User: What chemical problem does this site on a DUF551 domain-containing protein from Enterobacteriaceae pose for an 85-residue minibinder?

Target: MLAAAPHDTPALNSVQSVVTVSDAWIPVSERMPIPGVDVLVAKEFFGPGDWRRKVGHVRHEDSGWNIYGASWAPTHWMPLPAAPQEVKGE

Starting binder: SRHISAPEMLENLRLVVNGDSDAMEMFRRAVPPDKRAEVKAILEAGDLGGLRRWLRRNFNMRPSDKELREIAALMKRAIAAVEAQ

Predicted starting complex, target first:
Amino acid sequence: MLAAAPHDTPALNSVQSVVTVSDAWIPVSERMPIPGVDVLVAKEFFGPGDWRRKVGHVRHEDSGWNIYGASWAPTHWMPLPAAPQEVKGE
Amino acid sequence: SRHISAPEMLENLRLVVNGDSDAMEMFRRAVPPDKRAEVKAILEAGDLGGLRRWLRRNFNMRPSDKELREIAALMKRAIAAVEAQ
């Protein structure tokens, strides 16, 4: 059996890049997103760790929520990440 | 730990009863078949003291007497909703 490669850390050019999307969930009680813009939404249901996450947006008409496939109101939201790039390395 | 307030439980049980599929799935995860059988037996017996102890053990919840009665009623309906489908 050949000797294994050393325990080097991964290349540094890919891991700690600047995040273009906030990693922080925003409570709806602090700030609502722009209406009509899809965002990630979250609600904790039956105890710590029981989070459901979906995509939704605030309606222009009544400031309620449209969540795809759901009837609940979220407690938190954050911006969606950037769409996938079709060509890597551009 | 499992901590949920009684108002949060009531809100989420209402979603289950009204057929929200996310709430139903999360309820099934939080109250799996063995725990559901326990609480169903407590509710069928009308044992509110047993329900209070069960909620403390499973959710670290300390409801008022009024909240306990409301949870009992909604929990019966929520179990029926998830067991129907």

Expert: It mixes greasy and charged surfaces. The target's loops present aromatic Phe45, Phe46 and Trp72 alongside polar Asp50 and Ser71, while its strands carry Lys43, Glu44, Arg52 and Lys54. A binder must cover rings without burying unpaired charges. All structures and binding outcomes here are computed, and none are measured.

User: Round one is N12L/L13Q, in the binder's first helix. Asn12 hydrogen-bonds to target Lys43 and the Phe45 backbone and rests against both phenylalanines; Leu13 grazes Phe46. Gain, loss or wash?

Expert: A predicted loss, so the starting design remains the current lead. Leu12 keeps only target Phe46, and Gln13 finds no steady partner. The lost hydrogen bonds may matter, though either mutation could be responsible.

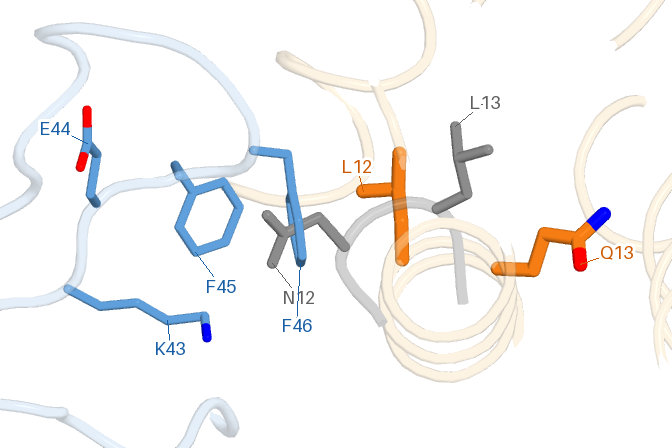
N12L/L13Q near target Lys43, Phe45 and Phe46, with old side chains gray, new ones orange and target residues blue. Each close-up shows one of several predicted models, with close polar atoms joined by dashes; a bond that most other predictions lack is treated as absent in the text.

User: Would L15F/D22L outcompete the current lead? Binder Leu15 touches target Trp72, while Asp22, in helix two, hydrogen-bonds to Trp72 and forms salt bridges with Arg52 and Lys54.

Expert: No, it is predicted to lose badly, with no reliable bound arrangement. Leucine cannot pair with those positive charges, and phenylalanine may crowd the tryptophan, but the effects are inseparable here.

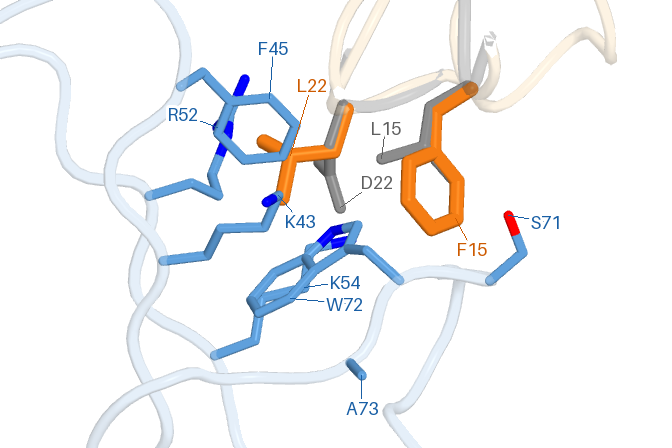
L15F/D22L overlaid on the earlier pose, near target Arg52, Lys54 and Trp72.

User: Does N12D alone undermine the current lead? It replaces that same asparagine, which hydrogen-bonds to target Lys43 and Phe45.

Expert: No, it is predicted to build on it and becomes the current lead. Asp12 forms a salt bridge with target Lys43, hydrogen-bonds to the Phe46 backbone and still touches both rings. It probably helps by adding a complementary charge with almost the same shape.

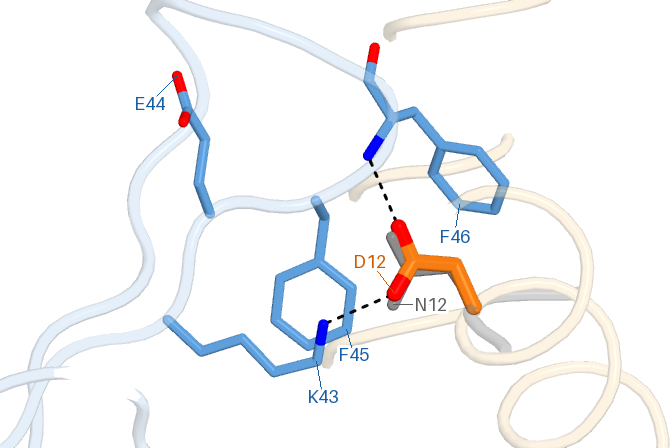
N12D beside target Lys43, Phe45 and Phe46.

User: Briefly, what is the expected effect of A30L? Binder Ala30, in helix two, sits against target Phe46.

Expert: It is expected to diminish binding sharply. Leu30 keeps Phe46 and also reaches target Asp50. A greasy group beside a carboxylate may be awkward in this design, but the contacts alone do not explain so large a drop.

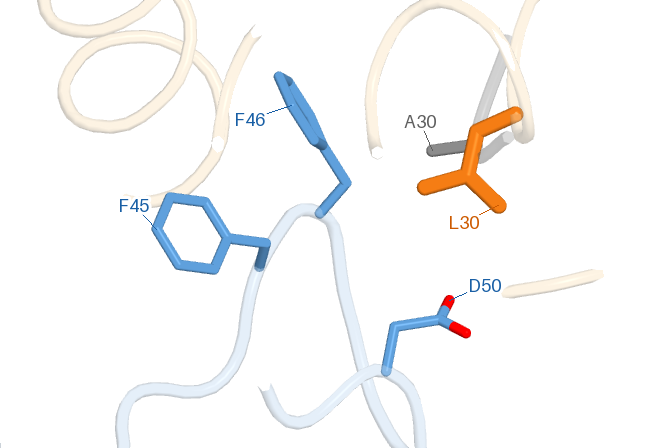
A30L near target Phe45, Phe46 and Asp50.

User: Is binding preserved, improved or reduced by I4K? Ile4, in the binder's opening loop, leans on target Phe46.

Expert: Reduced, in the prediction. Lys4 touches both target phenylalanines and hydrogen-bonds to the Glu44 backbone, but sits near positive Lys43. Repulsion and a less hydrophobic cover for Phe46 plausibly outweigh the new bond.

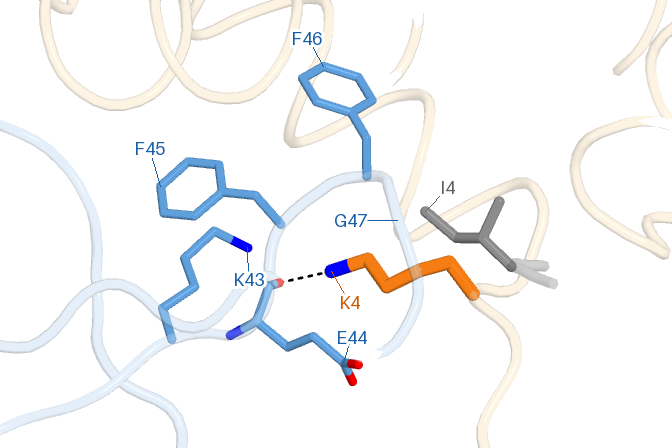
I4K near target Lys43, Glu44 and Phe46.

User: A quick check on R14E/M26I: gain, loss or wash? Binder Arg14 has no lasting target contact; Met26, in helix two, touches target Phe45 and Asp50.

Expert: A predicted wash, leaving the current lead unchanged. Glu14 also stays off the target, while Ile26 adds Phe46 and Arg52 to methionine's partners. More contacts need not mean a better fit.

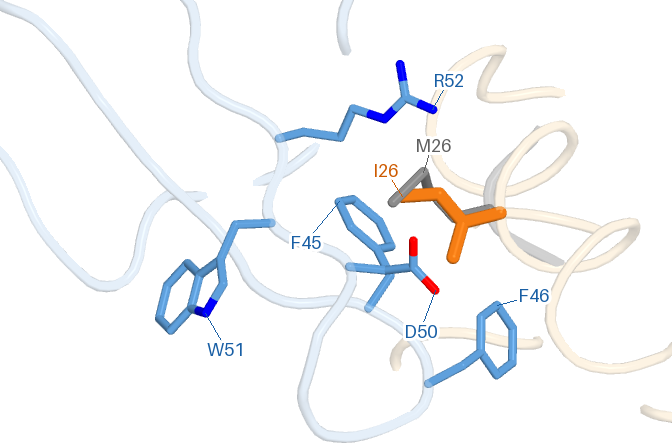
M26I among target Phe45, Phe46, Asp50 and Arg52.

User: Would V16Y/D20L beat the current lead? Binder Val16 meets target Phe46, and Asp20, in the loop after helix one, hydrogen-bonds to the side chain and backbone of target Ser71.

Expert: No, it is expected to fall far behind, and no dependable complex emerges. Leucine's side chain cannot hydrogen-bond, and tyrosine may be too large for valine's space; either could account for it.

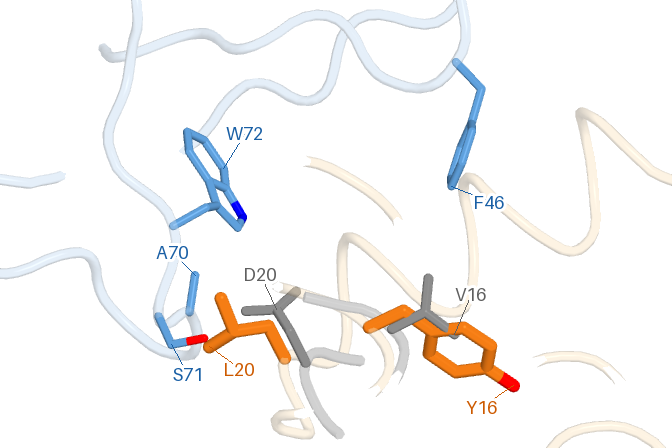
V16Y/D20L superimposed on the earlier pose, near target Phe46 and Ser71.

User: Does R2H/F27K undermine the current lead? Binder Arg2 pairs with target Asp50 and hydrogen-bonds to the Phe46 backbone; Phe27, in helix two, lies against Phe46.

Expert: Yes, severely, by prediction, and the binder's placement becomes uncertain. Putting a charge where one ring meets another is a plausible cause, though histidine also lacks arginine's reach.

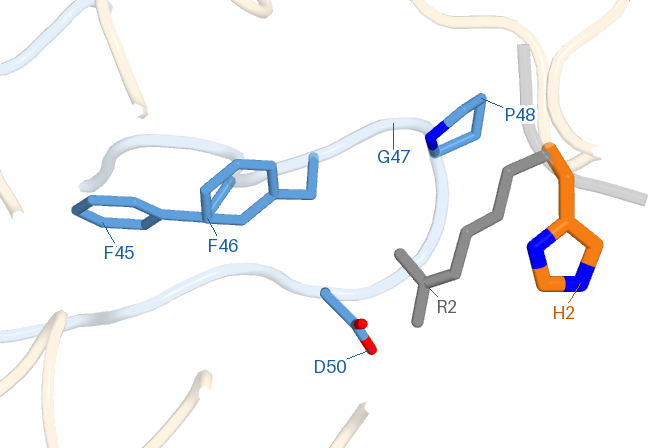
R2H placed on the earlier pose, near target Phe46 and Asp50.

User: What should H3L/E25W do to binding? Binder His3 brushes target Gly47 and Pro48, and Glu25, in helix two, forms a salt bridge with target Arg52.

Expert: It is expected to have essentially no effect, so the current lead stays. Leu3 makes no steady contact, and Trp25 only skims Arg52. That salt bridge seems dispensable, unless small gains elsewhere offset it.

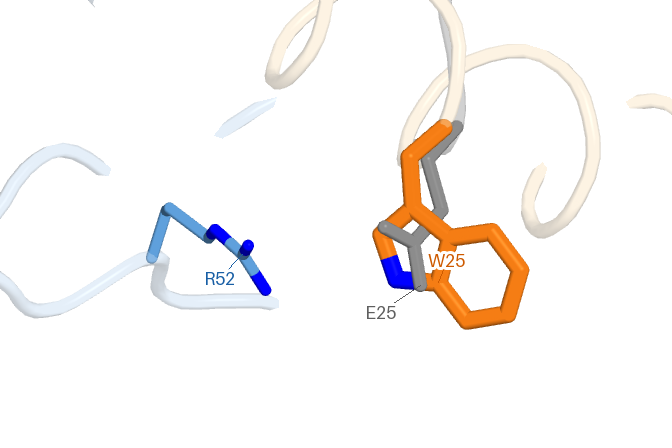
E25W beside target Arg52.

User: Does L13S/E25L preserve, improve or reduce binding? Binder Leu13 now rests on target Phe46, and Glu25 still pairs with Arg52.

Expert: Predicted binding is greatly reduced, with no trustworthy docking position. Since Glu25 looks replaceable, suspicion falls on small, polar serine uncovering Phe46, although this pair cannot prove it.

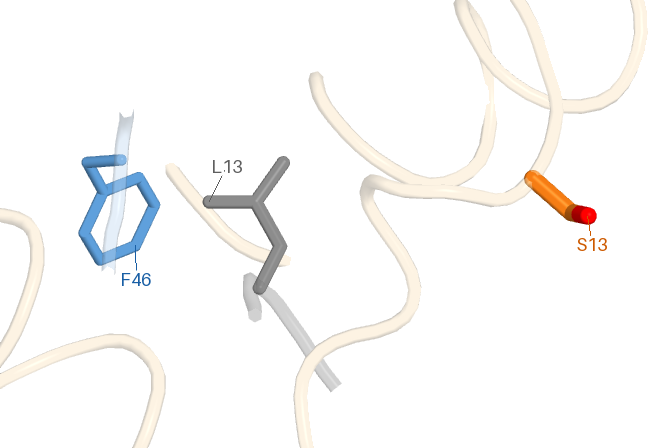
L13S mapped onto the earlier pose, beside target Phe46.

User: R2Y/D20S: gain, loss or wash? Binder Arg2 holds target Asp50 and the Phe46 backbone, while Asp20 holds Ser71.

Expert: A large predicted loss. Tyr2 lies against target Pro48, Ser20 has no stable partner, and binder Glu11 loses its salt bridge to Lys43. Serine may be too short to reach Ser71, but both mutations remove polar links.

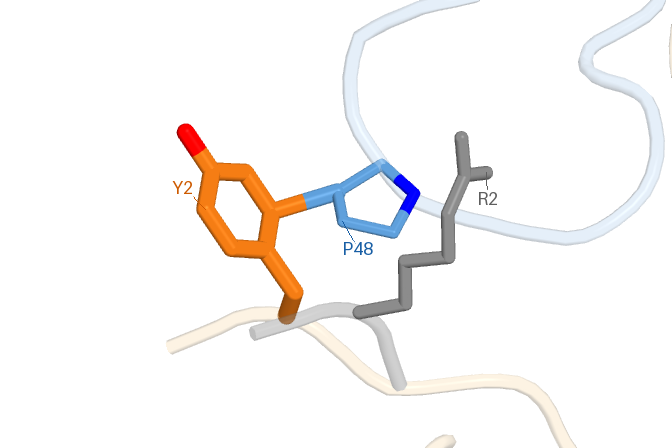
R2Y near target Pro48, with the old binder overlaid on the new pose.

User: Would D20P/F27Y outcompete the current lead? Binder Asp20 hydrogen-bonds to target Ser71, and Phe27 touches Phe46.

Expert: No, it is predicted to trail by a wide margin and has no convincing bound geometry. Proline removes the carboxylate and constrains the loop, while tyrosine may bury a hydroxyl. Asp20 looks important, though it has changed only alongside other mutations.

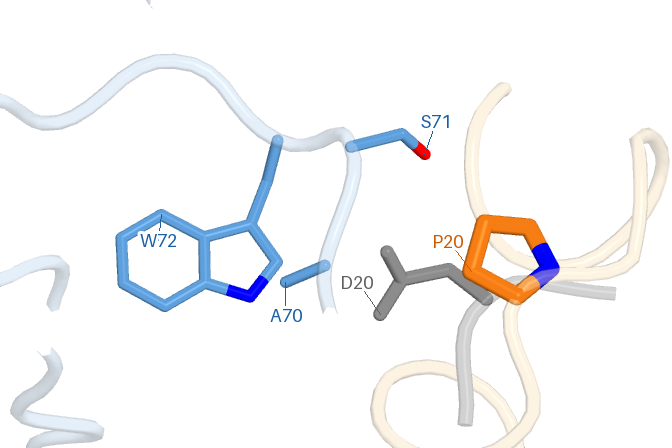
D20P near target Ala70, Ser71 and Trp72.

User: Does E8K/M26A undermine the current lead? Binder Glu8, in helix one, has no regular partner; Met26 touches target Phe45 and Asp50.

Expert: No, it is predicted to improve on it and takes over as the current lead. Lys8 hydrogen-bonds to the target's Glu44 backbone despite nearby Lys43. Ala26 touches both phenylalanines and leaves Asp50. The new bond or the reduced bulk could explain the gain.

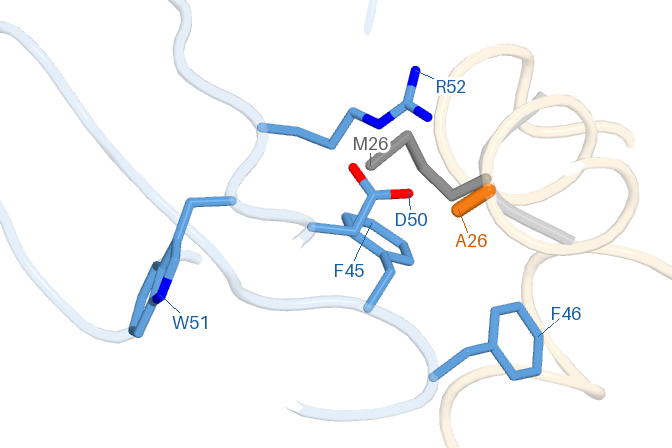
M26A near target Phe45, Phe46 and Asp50.

User: What effect is expected from R29Y? Binder Arg29, in helix two, sits near the like charge of target Arg52.

Expert: No appreciable effect on binding is expected, and the current lead stands. Tyr29 only just reaches target Asp50. Perhaps the repulsion is mild, or tyrosine gives up as much as it gains.

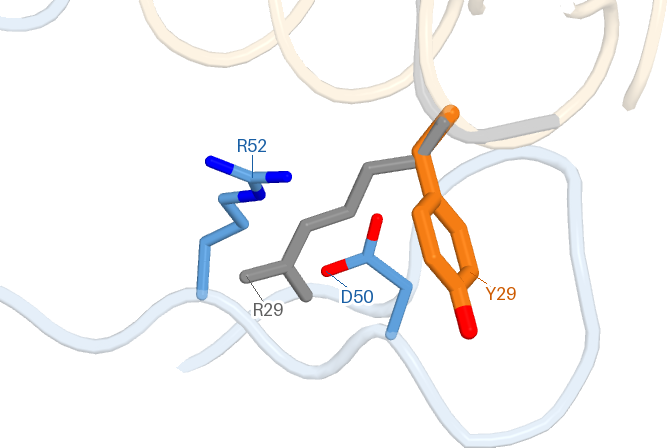
R29Y near target Asp50 and Arg52.

User: Is binding preserved, improved or reduced with R2Y/A30L? Binder Arg2 now only grazes target Phe46 and Pro48, and Ala30 touches Phe46.

Expert: Improved, according to the prediction, making this the current lead. Tyr2 settles against target Gly47 and Pro48, and Leu30 meets Phe46 without touching Asp50. Both mutations appear in earlier losing variants, so context seems to matter: Ala26 may leave room for leucine, and Arg2 has fewer bonds to surrender. Neither mutation can take sole credit.

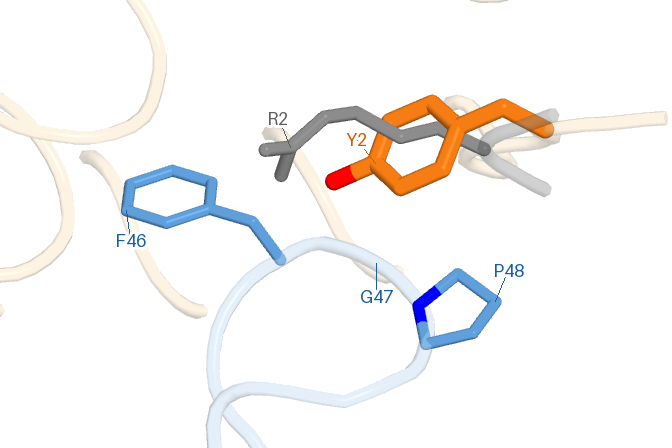
R2Y beside target Phe46, Gly47 and Pro48.

User: Gain, loss or wash for D12S? Binder Asp12 pairs with target Lys43, touches both phenylalanines and hydrogen-bonds to the Phe46 backbone.

Expert: A steep predicted loss. Ser12 keeps its contacts with target Phe46, including the backbone bond, but loses Lys43 and Phe45. Binder Lys8 gains a salt bridge to target Glu44, evidently too little compensation. As with N12D, a carboxylate facing Lys43 appears to be what counts.

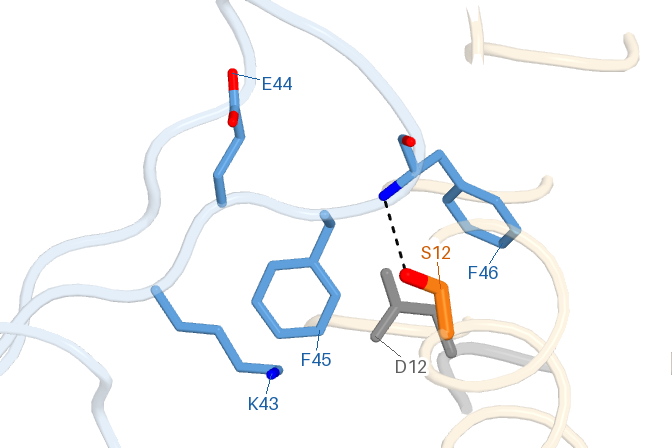
D12S near target Lys43, Glu44, Phe45 and Phe46.

User: Which design comes out best, and what does this target want?

Expert: The best carries R2Y/E8K/N12D/M26A/A30L. It has a confidently modelled interface and is predicted to bind far better than the start.

Final binder: SYHISAPKMLEDLRLVVNGDSDAMEAFRRLVPPDKRAEVKAILEAGDLGGLRRWLRRNFNMRPSDKELREIAALMKRAIAAVEAQ

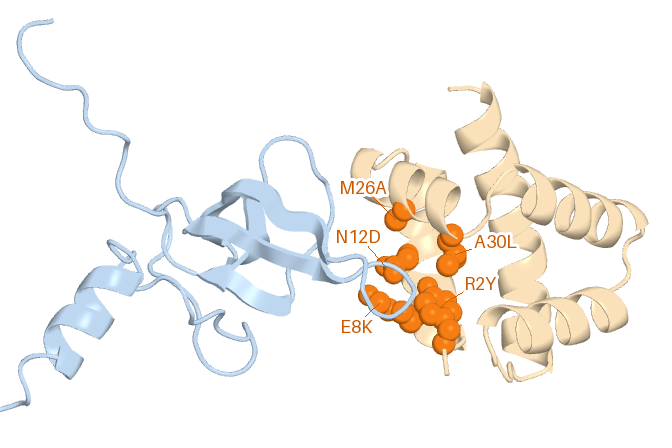
The final complex, with the target pale blue, the binder pale orange and side chains that differ from the start as orange spheres.

The predictions favor hydrophobic cover for target Phe46, supplied by binder Ile4, Met9, Leu13, Phe27 and Leu30. Small Ala23 and Ala26 meet target Phe45, Leu15 meets Trp72, and Tyr2 covers Gly47 and Pro48.

Around that patch, they favor well-placed carboxylates. Binder Asp12 facing target Lys43 has the clearest support, with Glu11 alongside. Asp20 at target Ser71 and Asp22 at Lys54 and Trp72 also look worth keeping, though that evidence comes from paired mutations. Binder Lys8 adds a bond to the target's Glu44 backbone, while positions 3, 14 and 29 seem tolerant.

The predictions argue against removing those aspartates, putting polar side chains at binder positions 4, 13 or 27, and enlarging position 30 without considering its neighbours.